Designing a minibinder against a spore coat protein U/FanG domain

A single arginine supplies the only basic side chain in a site otherwise built largely of hydrophobic and small polar residues. The site belongs to a spore coat protein U/FanG domain-containing protein from unclassified Betaproteobacteria. Nothing was measured at the bench: structures and outcomes alike were computed.

Target sequence: MIRYFTKAAFFVASTFASAAFSASCTVSAPTLNFGSYDPLSFTANDSSTNIVVTCSRTVTTGTENVSYSLSLSAGTGTFSARTMLRGATPLIYNLYTTALRDAASVWGDGTGGSITLSASLRPLNASFSTRTANHALYGRIAPRQDVPVGAYAASVVLTINY

Starting binder: MYTARIPLYAPYPPERLREELRRLSGAEQDELLRELEAYLEAAEDEAARELFREQIEVAREVRRER

In silico complex, binder last:
Amino acid sequence: MIRYFTKAAFFVASTFASAAFSASCTVSAPTLNFGSYDPLSFTANDSSTNIVVTCSRTVTTGTENVSYSLSLSAGTGTFSARTMLRGATPLIYNLYTTALRDAASVWGDGTGGSITLSASLRPLNASFSTRTANHALYGRIAPRQDVPVGAYAASVVLTINY
Amino acid sequence: MYTARIPLYAPYPPERLREELRRLSGAEQDELLRELEAYLEAAEDEAARELFREQIEVAREVRRER
Repeated sequence: MIRYFTKAAFFVASTFASAAFSASCTVSAPTLNFGSYDPLSFTANDSSTNIVVTCSRTVTTGTENVSYSLSLSAGTGTFSARTMLRGATPLIYNLYTTALRDAASVWGDGTGGSITLSASLRPLNASFSTRTANHALYGRIAPRQDVPVGAYAASVVLTINY
Repeated sequence: MYTARIPLYAPYPPERLREELRRLSGAEQDELLRELEAYLEAAEDEAARELFREQIEVAREVRRER
């Protein structure tokens, strides 16, 4: 009884990954200005700004549906206690998805007790090749911190995932 | 683009800006000017750029007093 080894046929399984291309999205990177910090004030420094998401079609025919999430890095500090810096001196602040500025709405990357913001756009098509959405970013510097009067600065990275 | 940097600022108190700057050494004033120029370069909207141009102008004026 003779058994031949079958040829090693290289089956190139051409799995065409169905590339569900999302639209091309950009974000505006707004400055959040808290105003000056007075360590003697009993009032928190609350501020807000507006993030604009703009998505455009990547194809010339059909309809594209876009869903995305927005995440923020911690920057300096942690998601529970972000810091602005004046030299080495920290000033504690945070960033929120809602005007309530509560601990459950800390805007981050979904780690460290933070959440991300998810949204969908109305469909992109021949009549609407571009769509925009607005997302408020809420900030708070806690009152009565024992820090020198001065200028404090930070930055965070906004990431859109779509 | 899938990322953007968001600058966050609590600027110097405007009513005390010159007084605070005058308390700095020349080396500290030069470092502050470099910091403000970096903030201006990173700013992505005109309101933020206007803010930092104004502070830079005051800081340069105080620096020239030395």

The 66-residue binder laid its N-terminal strand between two stretches of the target, hydrogen-bonding to the backbone of Leu32 and Phe34 on one side and Tyr152 to Ile160 on the other. A loop and helices followed. Each mutant of the binder was compared with the working design, the best obtained up to that point.

Mutant 1. Met1→Gln/Tyr2→Asn replaced a methionine that grazed target Ile160 and a tyrosine that paired with its backbone. The result was a predicted gain, and both replacements were kept. Gln1 hydrogen-bonded to target Asn161, while Asn2 preserved the pairing, touched target Thr26 and bonded to the backbone of Cys25. These polar links may have secured the strand's end.

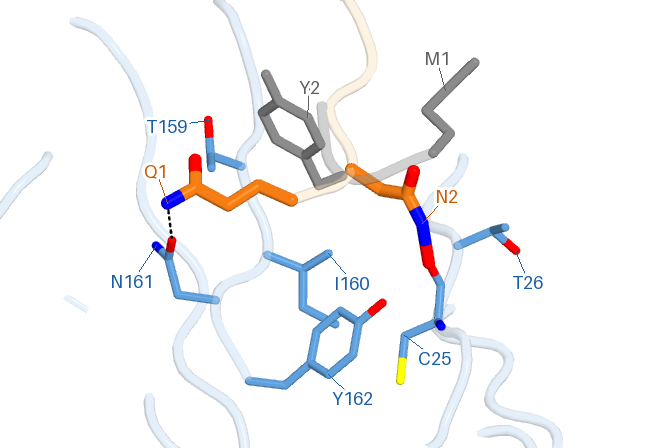
Met1→Gln/Tyr2→Asn near target Cys25, Thr26, Ile160 and Asn161, with old side chains gray, new ones orange and target residues blue. The close-ups each come from a single predicted structure, whose polar contacts are dashed; the text counts only contacts that most of the models share.

Mutant 2. Tyr9→Phe/Asp45→Thr altered two neighbors of target Thr31: Tyr9 lay against it and Ala153, and Asp45 hydrogen-bonded to it. The pair was predicted to weaken binding, and the binder could not be placed reliably. Losing either the hydroxyl or the carboxylate might have been responsible.

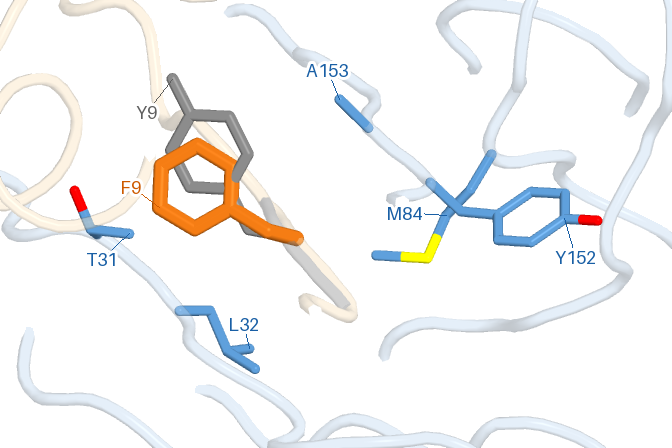
Tyr9→Phe near target Thr31, Leu32 and Ala153.

Mutant 3. Asn2→Tyr/Pro11→Leu/Asp45→Glu changed residues that touched target Cys25 and Thr26, Gly35 and Ser36, and Thr31, respectively. A predicted gain made this the working design. Tyr2 gave up the Cys25 bond and Glu45 still bonded to Thr31. Leu11 made backbone hydrogen bonds with target Gly35 and Ser36 and reached Ala151. Unlike proline, leucine has a backbone NH to donate, which plausibly extended the pairing.

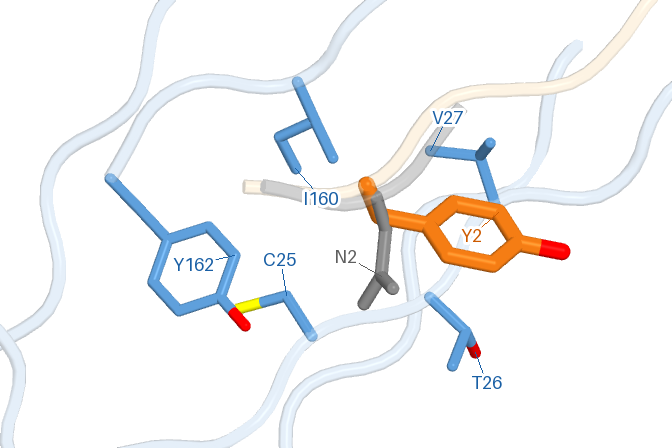
Asn2→Tyr near target Cys25, Thr26 and Ile160.

Mutant 4. In Pro7→Phe/Leu8→Gly/Glu45→Gln, the proline and glutamate had contacted target Thr31, and the leucine had nestled among target Leu32, Leu95, Ala154 and Val156. The outcome was a predicted loss. The strand slipped by two residues, pairing Gly8 with target Tyr152 and bringing Phe7 against Ala153, while Gln45 found no lasting partner. Without the leucine, the strand may have lacked an anchor for its register.

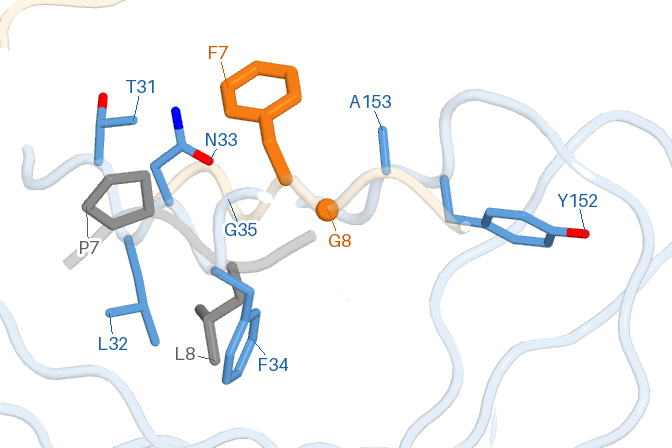
Pro7→Phe/Leu8→Gly near target Thr31, Phe34, Tyr152 and Ala153, with the old binder laid onto the new pose.

Mutant 5. Ala4→Ile/Glu35→Gln enlarged a residue paired with target Leu158 and neutralized the salt-bridge partner of target Arg86. Binding was predicted to weaken. The strand slid again, pairing Ile4 with target Val156, and Gln35 only brushed target Gly150 and Ala151. Either the added bulk or the lost charge could have favored the shift.

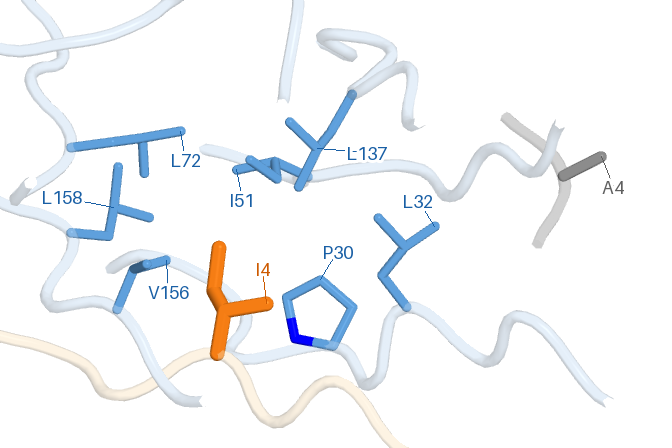
Ala4→Ile near target Pro30, Leu137, Val156 and Leu158, with the old binder laid onto the new pose.

Mutant 6. Leu8→Lys/Arg16→Tyr replaced the leucine in the target's hydrophobic pocket and an arginine at the fringe of target Asp38. A large predicted loss followed, with no dependable binding arrangement. Burying a lysine's charge would be costly, although removing the arginine may also have contributed.

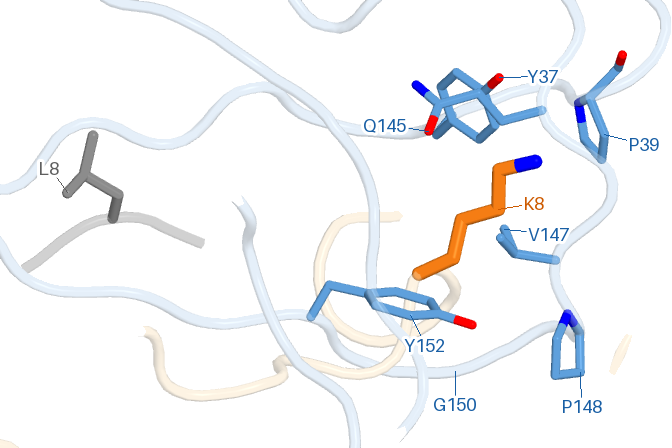
Leu8→Lys near target Tyr37, Pro39 and Tyr152, with the mutant laid onto the earlier design's pose.

Mutant 7. Tyr2→Gln/Leu8→Phe varied the residue paired with target Ile160 and the occupant of the same pocket. Predicted binding was essentially unchanged, and neither replacement was kept. Gln2 touched target Thr26, and Phe8 reached target Phe34 and Leu137. The pocket apparently had room for a ring.

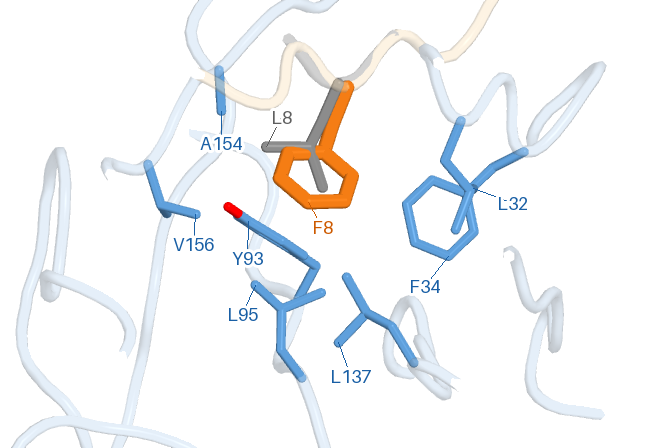
Leu8→Phe among target Leu32, Phe34, Leu95 and Leu137.

Mutant 8. Glu35→Tyr/Glu45→Met exchanged the carboxylates that engaged target Arg86 and Thr31. This was predicted to weaken binding greatly, and no trustworthy pose emerged. Neither new side chain could stand in for a negative charge, so the loss of either interaction, or both, was a likely cause.

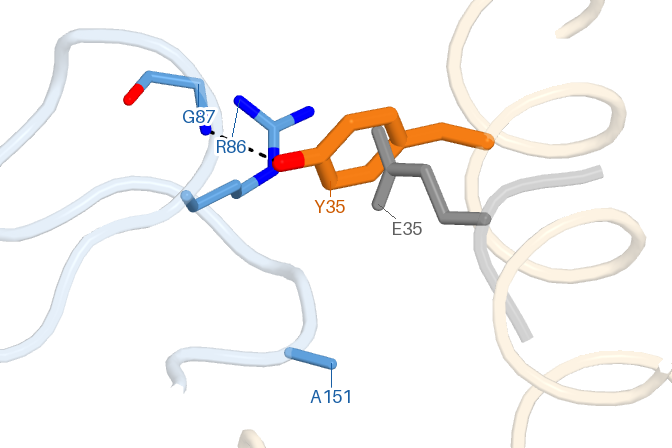
Glu35→Tyr near target Arg86 and Ala151.

Mutant 9. Tyr2→Asn/Leu51→Ser revisited the residue paired with target Ile160 and shortened a helix residue resting on target Asn33. The mutant gave a predicted gain and became the working design. Asn2 recovered its bond to the backbone of target Cys25, Ser51 hydrogen-bonded to Asn33, and binder Arg16 formed a salt bridge with target Asp38. Both new side chains seemed better matched to their polar neighbors, though their shares could not be separated.

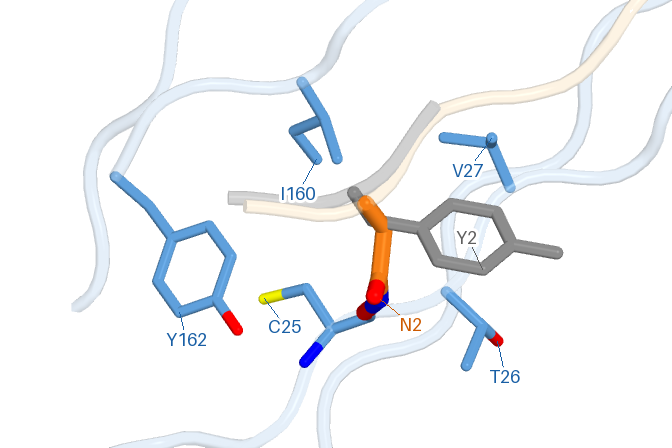
Tyr2→Asn near target Cys25, Thr26 and Ile160.

Mutant 10. Leu8→Met/Leu17→Gln changed the pocket residue and a leucine that skimmed target Val149. The prediction showed no appreciable change, so the working design stood. Met8 met nearly the same pocket lining, and Gln17 remained peripheral. A flexible hydrophobic side chain appeared to serve about as well as leucine in the pocket.

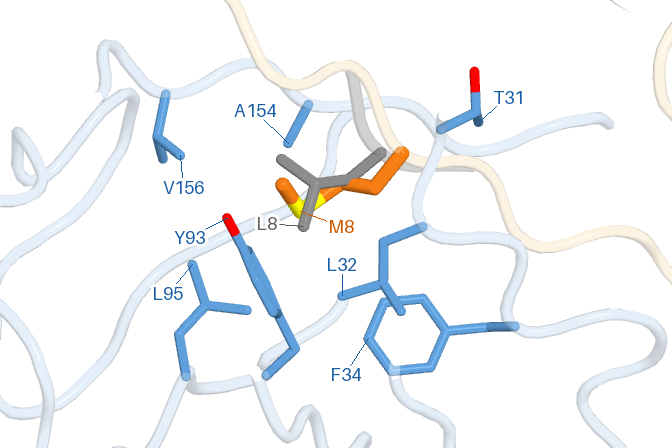
Leu8→Met among target Leu32, Phe34, Tyr93 and Leu95.

Mutant 11. Leu17→Ile/Glu20→Arg altered two helix residues beside target Val149, the first touching it lightly and the second firmly. The predicted loss was large, and the binder's position became uncertain. Reversing a charge in the neighborhood of target Arg86 may have been unfavorable, and the β-branched isoleucine may have strained the helix.

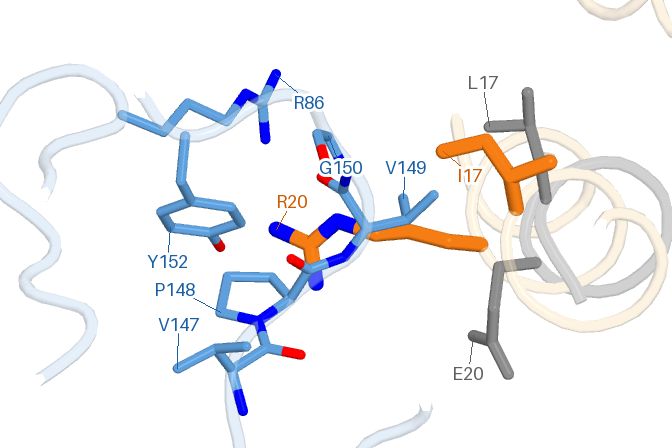
Leu17→Ile/Glu20→Arg near target Arg86 and Val149, with the mutant laid onto the earlier design's pose.

Mutant 12. Asn2→Phe/Leu8→Met/Tyr12→Ile replaced the partner of target Cys25, the pocket leucine, and a tyrosine that lay against target Pro39, Pro148 and Val149 while bonding to the backbone of Val147. Together they were predicted to weaken binding sharply. Phe2 lost the Cys25 bond, and Ile12 retained only Val149. Since Met8 and an aromatic residue at position 2 had been tolerated before, suspicion fell mainly on the missing Tyr12.

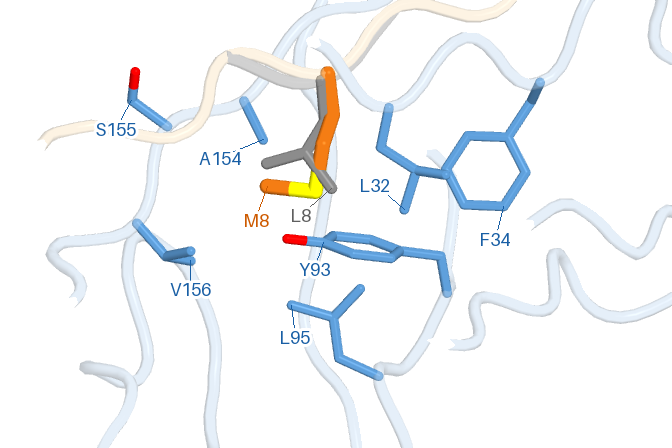
Leu8→Met among target Leu32, Tyr93, Leu95 and Val156.

Mutant 13. Leu8→Met/Leu11→Gln combined a change in the pocket with one at the leucine covering target Ala151. It produced a predicted loss. Met8 preserved the pocket contacts, and Gln11 kept the backbone bonds to target Gly35 and Tyr37 but left Ala151. This suggested that the hydrophobic side chain at position 11 mattered as well as its backbone.

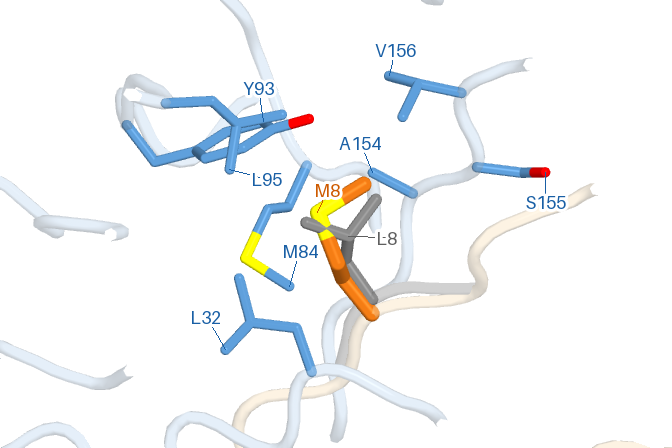
Leu8→Met among target Leu32, Met84, Tyr93 and Leu95.

Mutant 14. Gln1→Glu/Ala4→Ile changed a glutamine bonded to target Asn161 and an alanine touching target Val27. The effect on predicted binding was negligible, and the mutant was set aside. Glu1 traded Asn161 for contact with target Thr159, while Ile4 stayed in register and added target Ser28 and Ala29. Isoleucine could therefore fit here, which hinted that Gln35 had been the greater liability in mutant 5.

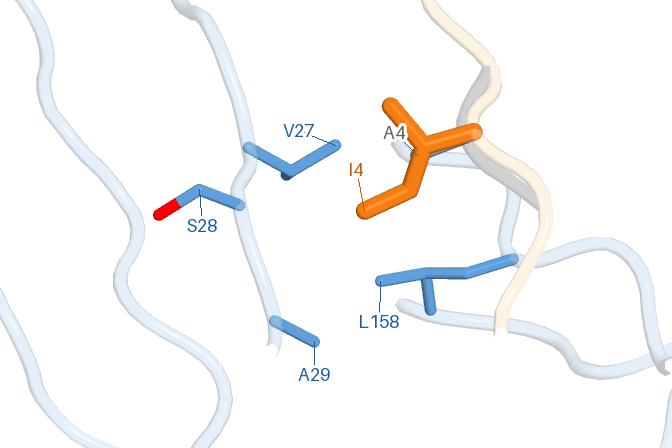
Ala4→Ile near target Val27, Ser28, Ala29 and Leu158.

Mutant 15. Leu11→Pro restored the starting residue where leucine had bonded to the backbone of target Gly35 and Tyr37 and covered Ala151. This single replacement caused a large predicted loss and left the pose unresolved. Proline presumably sacrificed both a backbone donor and the side-chain contact, supporting Leu11 as a source of the gain in mutant 3.

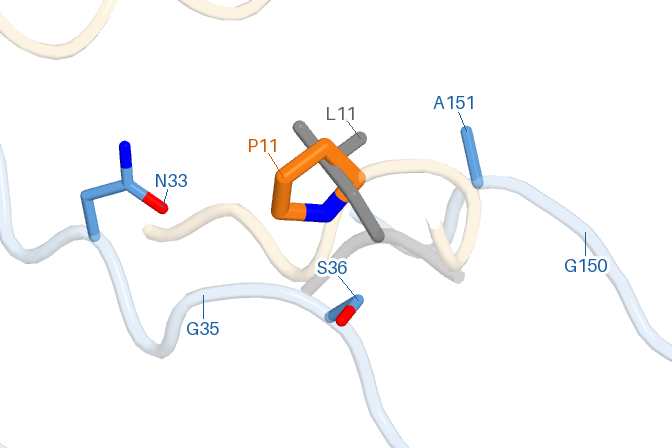
Leu11→Pro near target Gly35, Ser36 and Ala151.

Mutant 16. Leu32→Ile/Ala47→Glu involved a binder leucine in glancing contact with target Arg86 and Val149 to Ala151, and an alanine with no regular target partner. The pair was predicted to strengthen binding and was carried forward. Ile32 only grazed Arg86 and Val149, as Glu47 did target Asn33. Such faint contacts did not explain the gain.

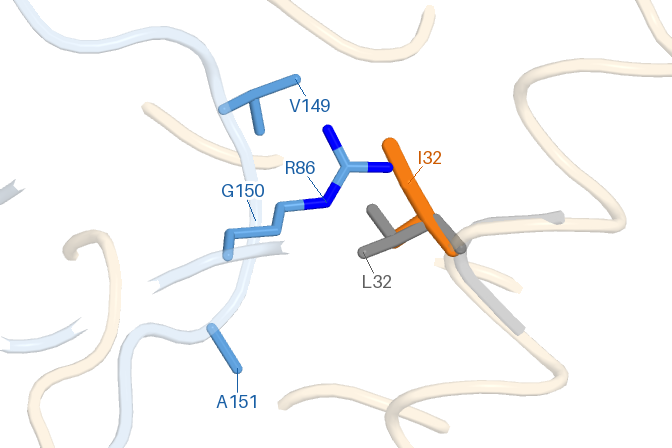
Binder Leu32→Ile near target Arg86, Val149, Gly150 and Ala151.

Mutant 17. Glu45→Asp shortened a side chain that leaned on target Thr31 and hydrogen-bonded to its backbone. The replacement brought a predicted gain and was kept. Asp45 still touched Thr31 but lacked the hydrogen bond, so the contacts offered no explanation. The shorter side chain may simply have suited the binder's loop.

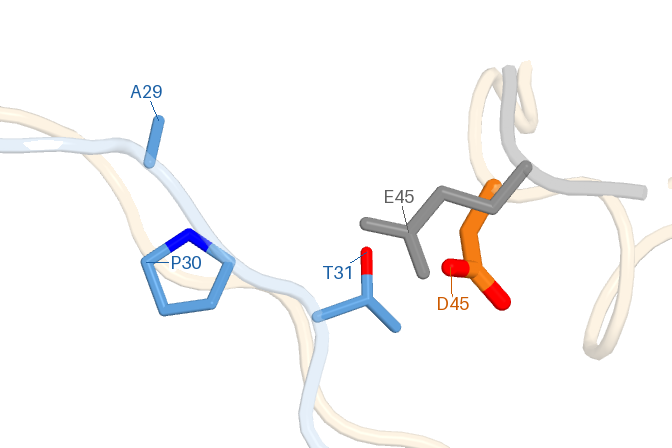
Glu45→Asp near target Ala29, Pro30 and Thr31.

Mutant 17 was the best design overall, with a confidently modelled interface and a large predicted gain over the start. Its net replacements were Met1→Gln/Tyr2→Asn/Pro11→Leu/Leu32→Ile/Ala47→Glu/Leu51→Ser.

Final binder: QNTARIPLYALYPPERLREELRRLSGAEQDEILRELEAYLEAAEDEEARESFREQIEVAREVRRER

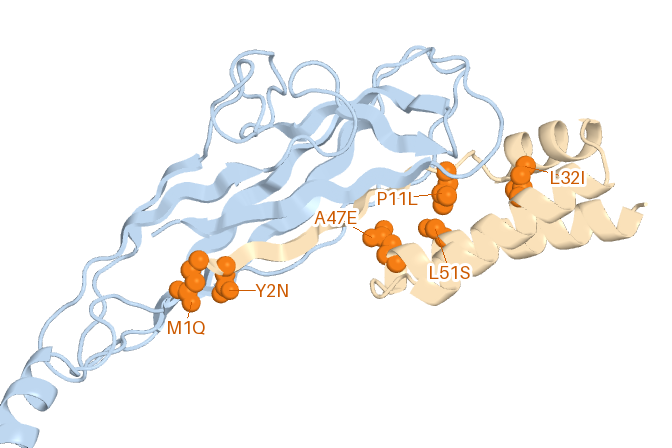
The final complex, with the target pale blue, the binder pale orange and side chains that differ from the start as orange spheres.

For this target, the predictions favored a binder strand held in register by backbone pairing and hydrophobic side chains. Ile6 lay against target Leu137 and Leu158, and Tyr9 against Thr31 and Ala153. Position 8 called for leucine, methionine or phenylalanine in the pocket around target Leu32 and Leu95. The clearest preference was for leucine at position 11, offering both a backbone NH and cover for target Ala151.

Around this core, the favored designs had Asn2 beside target Cys25, Tyr12 against Pro39 and Pro148, and Ser51 near Asn33. They also placed Glu35 opposite target Arg86, Arg16 opposite Asp38, Glu20 beside Val149, and aspartate in preference to glutamate at position 45, by Thr31.

The predictions argued most directly against proline at position 11. On the weaker evidence of combined replacements, they also disfavored glycine or lysine at 8, glutamine at 11, loss of the tyrosines at 9 and 12, and removal of the acidic side chains at 20, 35 and 45.